Client: How does a binder grip a surface made largely of small and aliphatic side chains, with a few polar groups among them? My target is a STAS domain-containing protein from Amycolatopsis.

Target sequence: MDRPAPVTQSVLVEPLDHLRPGARLVRARGGFHARTGIELMAVIDGQRAHALDLLILDLTEPGTFGAVALQIVVQIATELRRVGVGLRLVGSEQAVGSALTVAGVRSLVTLYGTAGEALRAR

Starting minibinder: SEEEEEFLEELLEELEEIEPEFREEERKGSGKERRRIRAFRAWLKRQMKALIVRLRARMARRQ

Folding the sequences together gives this model.
Amino acid sequence: MDRPAPVTQSVLVEPLDHLRPGARLVRARGGFHARTGIELMAVIDGQRAHALDLLILDLTEPGTFGAVALQIVVQIATELRRVGVGLRLVGSEQAVGSALTVAGVRSLVTLYGTAGEALRAR
Amino acid sequence: SEEEEEFLEELLEELEEIEPEFREEERKGSGKERRRIRAFRAWLKRQMKALIVRLRARMARRQ
């Protein structure tokens, strides 16, 4: 039912119910700056109103993963945990994993190399 | 560590960029959207400042 959001090019949403019930892929596009964060939080808030069991957040494209992106991820993880929704991140250990480790919050999330891996994991 | 120092420098630079980026988005938004953006900006600044404090303390202990 839900289609990918128009490419305006900060955040893309793909329902994955056809592959795994209650799964949704949210992909950050381009650079990860304030506008991206605002859109991402709004998109995720909208998804909570639906039958959501698993959110896959793909951070591969931005190329960099700084403190703003990190704090947004922490907020998302905190909110989804509060409501019982699974969260899986997609991104490189070098960029995303390393930043989360330096900030002391690496254990807050599970990080995968690809969206396919994140979708198939138990 | 060197990774911690680099991250802290990026964090400080990003913190300085928050105001101009968010002000532009606030100016364009409607009343409800503007209030949401303003609240998010304030929250983000608090989190980044708190992280700066924690990171500096951790780095000082490892010195």
């Amino acid at each position: 039912m839900d289609r990918p959001a128009p490419v305006t090019q900060s955040v893309l949403v793909e329902p994955l119910d056809h592959l795994r019930p209650g799964a949704r892929l949210v992909r950050a596009r381009g650079g990860f700056h304030a506008r991206t964060g605002i859109e991402l939080m709004a998109v995720i808030d909208g998804q909570r109103a639906h039958a959501l069991d698993l959110l896959i957040l793909d951070l591969t494209e931005p190329g960099t993963f700084g403190a703003v992106a990190l704090q947004i991820v922490v907020q998302i993880a905190t909110e989804l945990r509060r409501v019982g929704v699974g969260l899986r991140l997609v991104g490189s250990e070098q960029a995303v994993g390393s930043a989360l480790t330096v900030a002391g919050v690496r254990s807050l999330v599970t990080l995968y190399g690809t969206a396919g891996e994140a979708l198939r994991a138990r | 560590s060197e990774e911690e120092e680099e991250f802290l420098e990026e964090l400080l630079e990003e913190l300085e960029e928050i105001e101009p980026e968010f002000r532009e988005e606030e100016r364009k938004g409607s009343g409800k959207e503007r209030r949401r953006i303003r609240a998010f900006r304030a929250w983000l600044k608090r989190q980044m400042k708190a992280l700066i404090v924690r990171l500096r303390a951790r780095m000082a202990r490892r010195q």

Consultant: It has to cover nonpolar surface without stranding polar groups away from water. No experimental measurements are involved here, so all structures and binding effects are computed predictions. Each mutant is compared with the template, meaning the best design so far.

Client: Take Met48Leu, in the binder's second helix. The methionine rests against target Val68.

Consultant: The predicted gain is large, and this mutant becomes the template. Leu48 reaches target Ala67 as well as Val68, although binder Trp43 loses contact with target Gln71. A branched, less flexible side chain probably fits this patch more snugly.

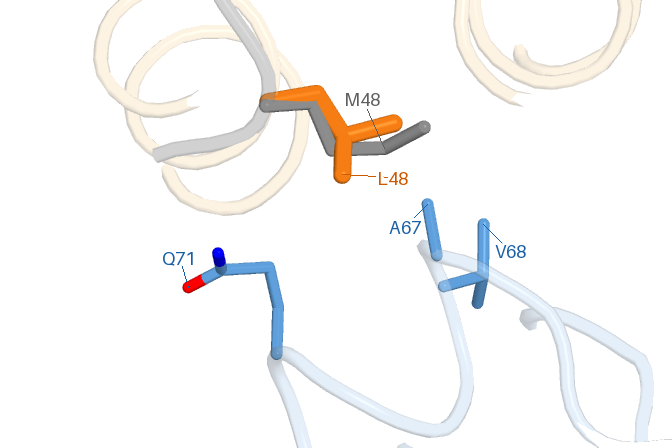
Met48Leu beside target Ala67, Val68 and Gln71, with the old side chain gray, the new one orange and target residues blue. The close-ups each come from a single predicted structure, whose polar contacts are dashed; the text follows the consensus of the predictions, so the two can differ.

Client: What about Gln47Asn next door, where the glutamine lies against target Gln71?

Consultant: The calculation disfavors it. Asn47 still touches Gln71 and binder Trp43 regains that contact, but binder Leu48 loses target Val68. The shorter side chain may shift the local packing.

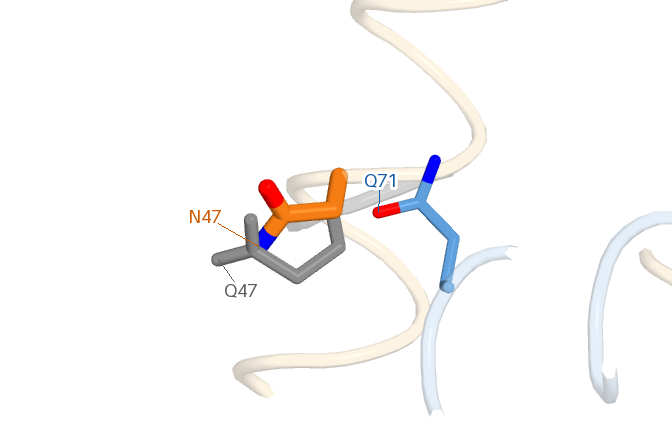
Gln47Asn beside target Gln71.

Client: Suppose Glu3Tyr, Phe7Leu, Phe40Ser and Arg58Tyr come together. Glu3 grazes target Val102, Phe7 contacts Ala67 and Val102, Phe40 covers Gly37, Ile38 and Ile72, and Arg58 hydrogen-bonds to the Val102 backbone.

Consultant: That is predicted to be strongly deleterious, and no reliable bound arrangement emerges. Removing both phenyl rings plausibly costs much nonpolar packing, but no single replacement can be blamed.

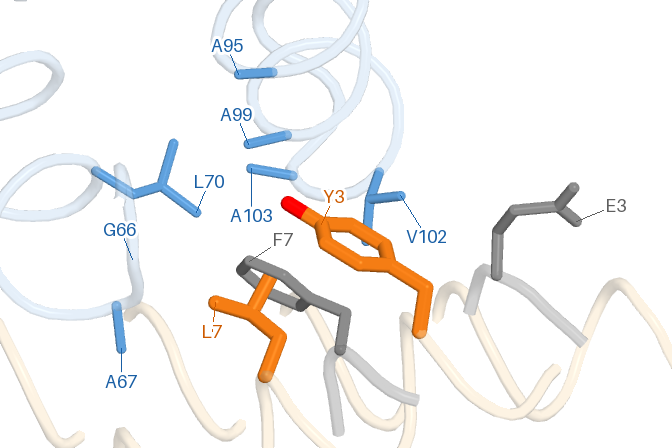
Phe7Leu and Glu3Tyr, with target residues including Ala67, Leu70 and Val102.

Client: And Phe22Leu, in the first helix? That ring touches target Ala34 and Arg35.

Consultant: The predicted effect is positive, so Leu22 joins the template. It retains those contacts and adds target Ile38, suggesting that an aliphatic side chain settles here more easily than a rigid ring.

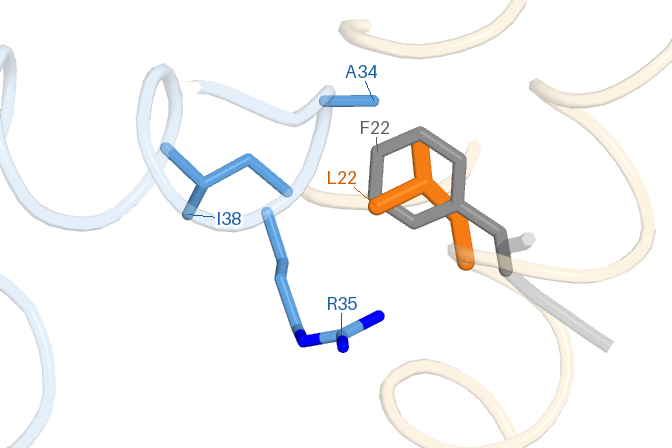
Phe22Leu beside target Ala34, Arg35 and Ile38.

Client: How do Glu19Arg, Leu22Phe, Gln47Lys and Arg58Gln fare together? Glu19 has no lasting target contact. Leu22 meets target Ala34, Arg35 and Ile38, Gln47 meets Gln71, and Arg58 bonds to the Val102 backbone.

Consultant: They bring a large predicted loss, and the binder cannot be placed with confidence. Undoing the leucine replacement and removing the arginine may both contribute, though their effects cannot be separated from the others.

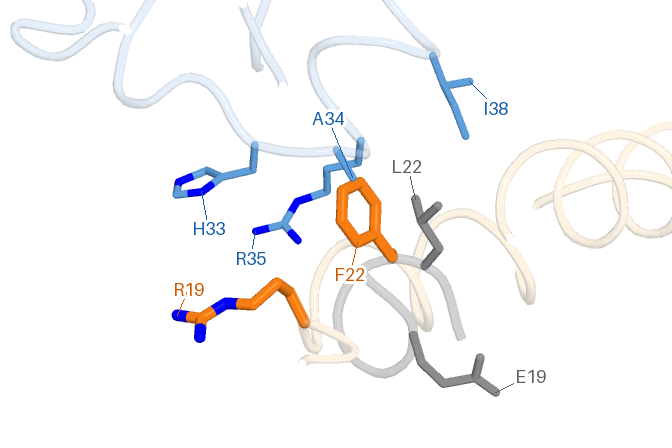
Leu22Phe and Glu19Arg overlaid on the template's pose, near target His33, Ala34, Arg35 and Ile38.

Client: Consider Glu3Ala, Leu11Thr, Arg23Glu and Gln47Lys. Glu3 skims target Val102, Leu11 touches Ala67, Arg23 has no regular target partner, and Gln47 leans on Gln71.

Consultant: This set is predicted to be beneficial, and all four enter the template. Ala3 and Thr11 keep their predecessors' contacts, while Lys47 lies against Gln71 and hydrogen-bonds to it through its own backbone. Binder Glu33 gains a salt bridge to target Arg35, and binder Trp43 returns to Gln71, though binder Glu14 stops packing against Ala67. The added polar links may explain the gain, but the credit belongs to the group.

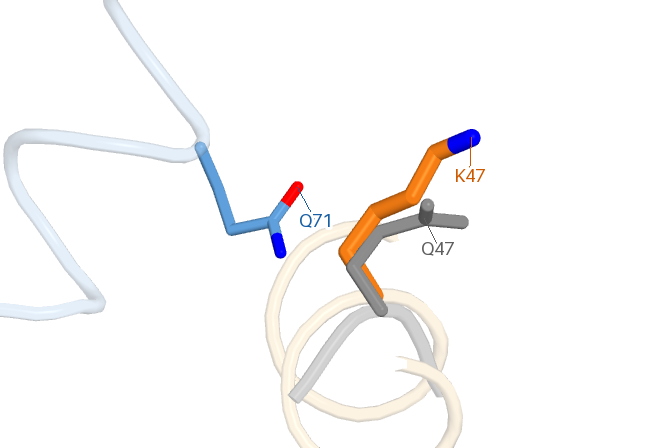
Gln47Lys beside target Gln71.

Client: What does Phe40Leu do alone? The ring now spans target Gly37, Ile38, Met41 and Ile72.

Consultant: It is heavily disfavored by the calculation, leaving no dependable pose. Glycine's lack of a side chain presumably leaves room that a broad ring fills and leucine cannot. That also fits the earlier mutant containing Ser40.

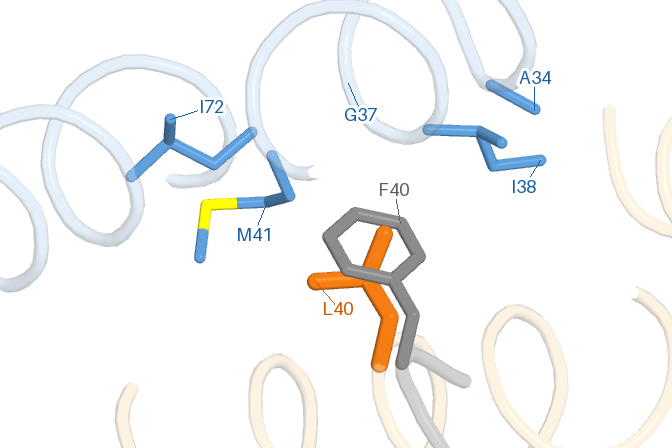
Phe40Leu overlaid on the template's pose, near target Gly37, Ile38, Met41 and Ile72.

Client: And Leu48Phe, where the leucine sits on target Ala67 and Val68?

Consultant: The predicted effect is negative. Phe48 keeps both contacts, but binder Phe7 trades target Ala67 for Leu70, while binder Glu4 and Glu14 pick up packing against target Val102 and Ala67, respectively. The bulkier ring may nudge the binder into a poorer fit despite the added contacts.

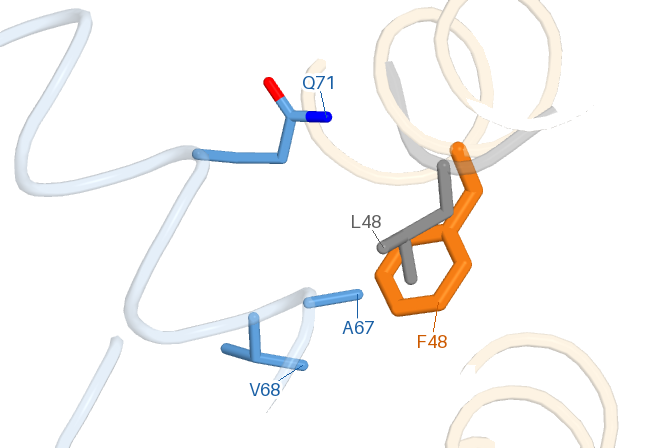
Leu48Phe beside target Ala67, Val68 and Gln71.

Client: What of Arg54Gln? This second-helix arginine has no persistent contact with the target.

Consultant: It is predicted to be neutral, so the template stands. The glutamine finds no partner either, which probably explains the indifference.

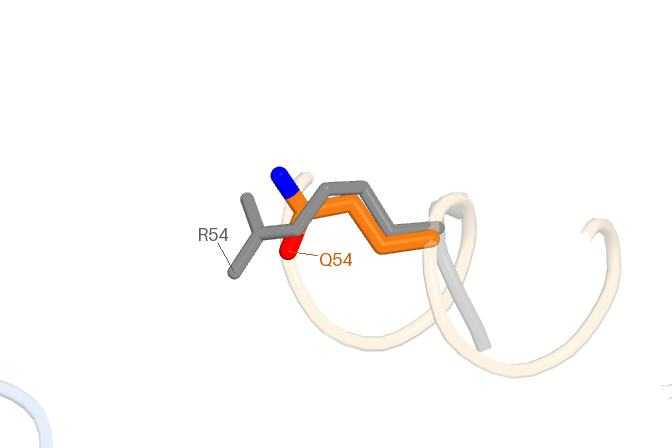
Arg54Gln, with no target residue near enough to draw.

Client: How about Glu4Ala, where the glutamate just brushes target Val102?

Consultant: The prediction hardly moves, and Glu4 stays. Alanine brushes Val102 too, and a new contact between binder Phe7 and target Ala99 brings no evident benefit.

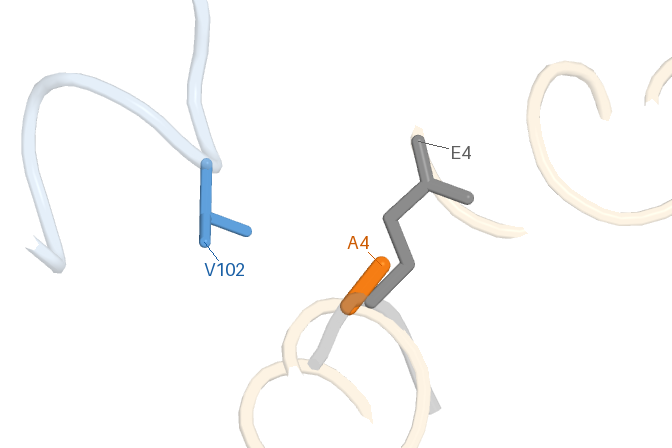
Glu4Ala beside target Val102.

Client: Take Glu25Leu, Phe40Arg, Leu48Tyr and Arg58Ile. Glu25 touches target Ile38 and forms a salt bridge with Arg35, Phe40 covers the Gly37 patch, Leu48 meets Ala67 and Val68, and Arg58 bonds to the Val102 backbone.

Consultant: The predicted loss is large, with no trustworthy placement of the binder. Likely contributors include a charge on a nonpolar patch, crowding at binder position 48, and the removal of polar partners for Arg35 and Val102.

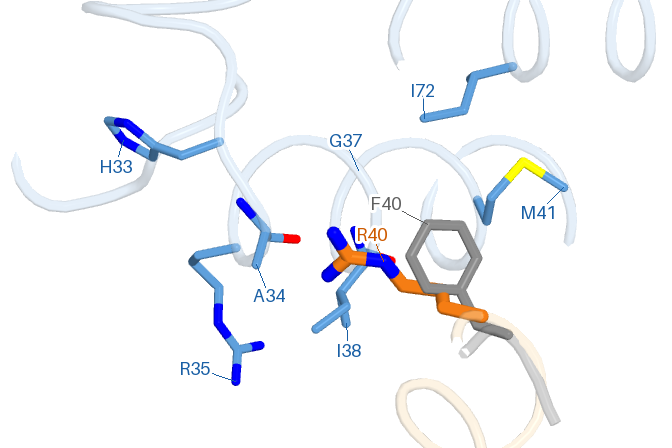
Phe40Arg overlaid on the template's pose, with target residues including Gly37, Ile38, Met41 and Ile72.

Client: And Glu24Lys, at a first-helix position that makes no sustained target contact?

Consultant: The calculation is indifferent, and the replacement is not kept. Lys24 also stays clear of the target, so the charge here seems to matter little.

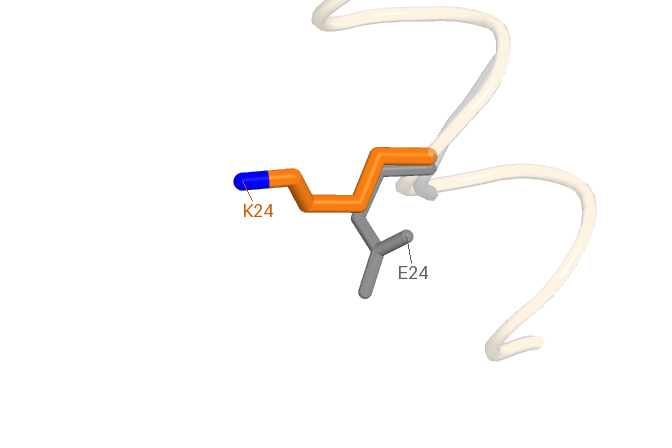
Glu24Lys, with no target residue within drawing range.

Client: What happens with Ala3Ser? The alanine only skims target Val102.

Consultant: Its predicted effect is neutral, leaving Ala3 in place. Serine makes the same glancing contact, and its hydroxyl apparently adds nothing.

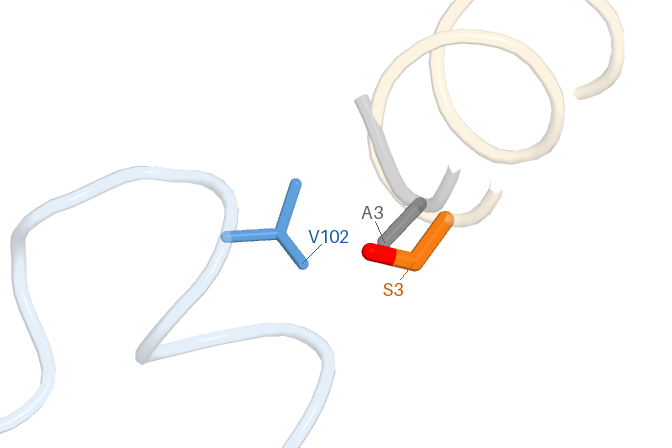
Ala3Ser beside target Val102.

Client: Consider Glu14Tyr. The glutamate lies against target Gly66 and Val68 and hydrogen-bonds to the backbone of Ala67 and Val68.

Consultant: It is predicted to be severely deleterious, and the complex has no convincing pose. Ala67 and Val68 begin a target helix, where exposed backbone NH groups typically welcome a carboxylate. A bulky, uncharged tyrosine probably cannot supply that cap.

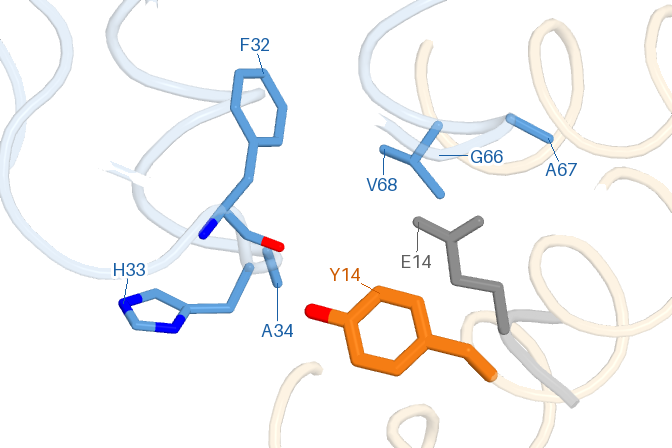
Glu14Tyr overlaid on the template's pose, with target residues including Gly66, Ala67 and Val68.

Client: What about Thr11Ile, Ile18Ser, Leu44Ile and Lys47Gln? Thr11 touches target Ala67, Ile18 bridges Ala34 and Val68, Leu44 meets Val68, and Lys47 engages Gln71.

Consultant: Together they are strongly disfavored by the calculation. Ile11 keeps Ala67, Ile44 touches Gln71 as well as Val68, and Gln47 touches Gln71 without the hydrogen bond. Ser18 loses steady contact, binder Glu21 lets go of target Ala34, and binder Glu25 leaves target Ile38. Losing the Ile18 bridge may loosen this region, though that replacement is not isolated.

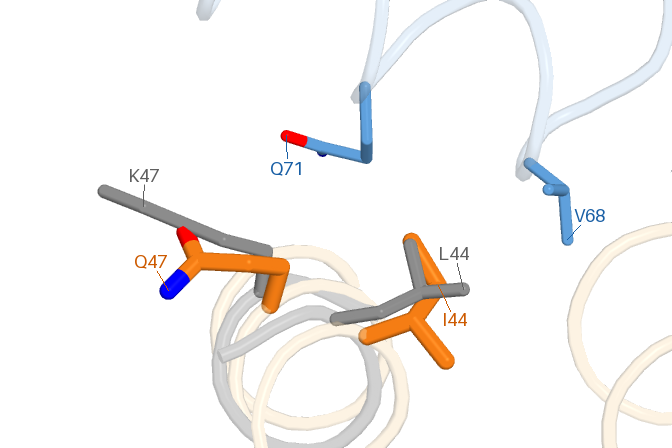
Leu44Ile and Lys47Gln beside target Val68 and Gln71.

Client: And Glu14Met, replacing the glutamate that bonds to the backbone of target Ala67 and Val68?

Consultant: The predicted effect is sharply negative. Met14 touches Val68 but forms neither hydrogen bond. Binder Lys47 loses its bond to target Gln71 and binder Leu48 slips off Val68, although binder Phe7 gains target Leu70. As with tyrosine, the missing carboxylate is the likely cause.

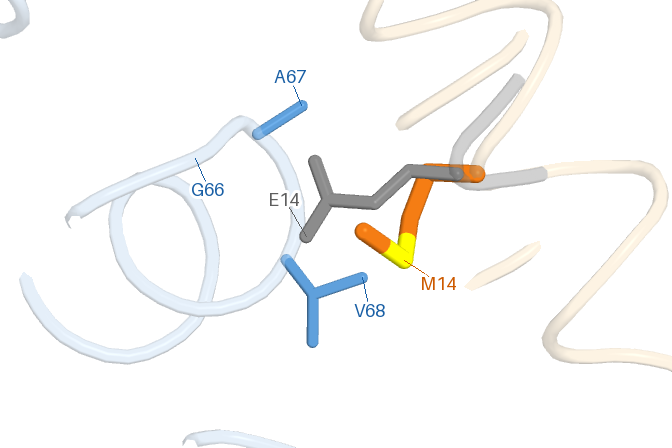
Glu14Met beside target Gly66, Ala67 and Val68.

Client: How does Ile37Asp fare? This second-helix isoleucine rests on target Ile38.

Consultant: It gives a large predicted loss. Asp37 still touches Ile38 and forms a salt bridge with target Arg35, yet binder Glu21 and Leu22 both lose target Ala34. Stripping water from a carboxylate beside a nonpolar side chain may cost more than the bridge repays.

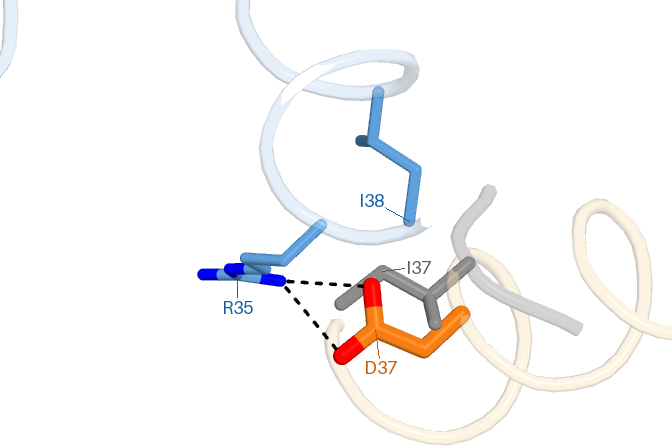
Ile37Asp beside target Arg35 and Ile38.

Client: Which design comes out best overall?

Consultant: The template carrying Glu3Ala, Leu11Thr, Phe22Leu, Arg23Glu, Gln47Lys and Met48Leu. It shows a large predicted gain over the start, with a confidently modelled interface.

Its sequence: SEAEEEFLEETLEELEEIEPELEEEERKGSGKERRRIRAFRAWLKRKLKALIVRLRARMARRQ

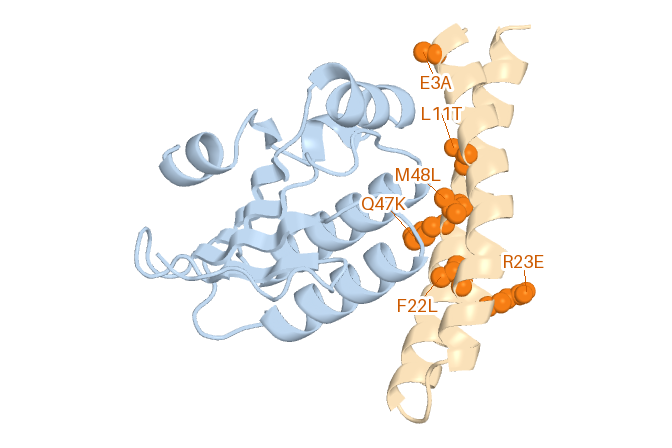
The whole final complex, with the target pale blue, the binder pale orange and side chains that differ from the start as orange spheres.

Client: So what does this target want from a binder?

Consultant: The predictions favor a glutamate at binder position 14 to cap the target backbone at Ala67 and Val68, and a phenylalanine at 40 over target Gly37, Ile38, Met41 and Ile72. They prefer leucine to methionine or phenylalanine at binder position 48, leucine to phenylalanine at 22, and isoleucine to aspartate at 37.

Binder Phe7, Ile18, Trp43 and Leu44 add nonpolar packing in the model. Around them, binder Glu25 and Glu33 pair with target Arg35, while Glu21, Lys47 and Arg58 hydrogen-bond to target Ala34, Gln71 and Val102, respectively. The individual worth of these contacts is less certain. Binder positions 3, 4, 24 and 54 appear tolerant.

The predictions argue against removing the capping carboxylate, shrinking the ring at 40, enlarging the leucine at 48, or trading a nonpolar contact residue for a charge just to gain a salt bridge.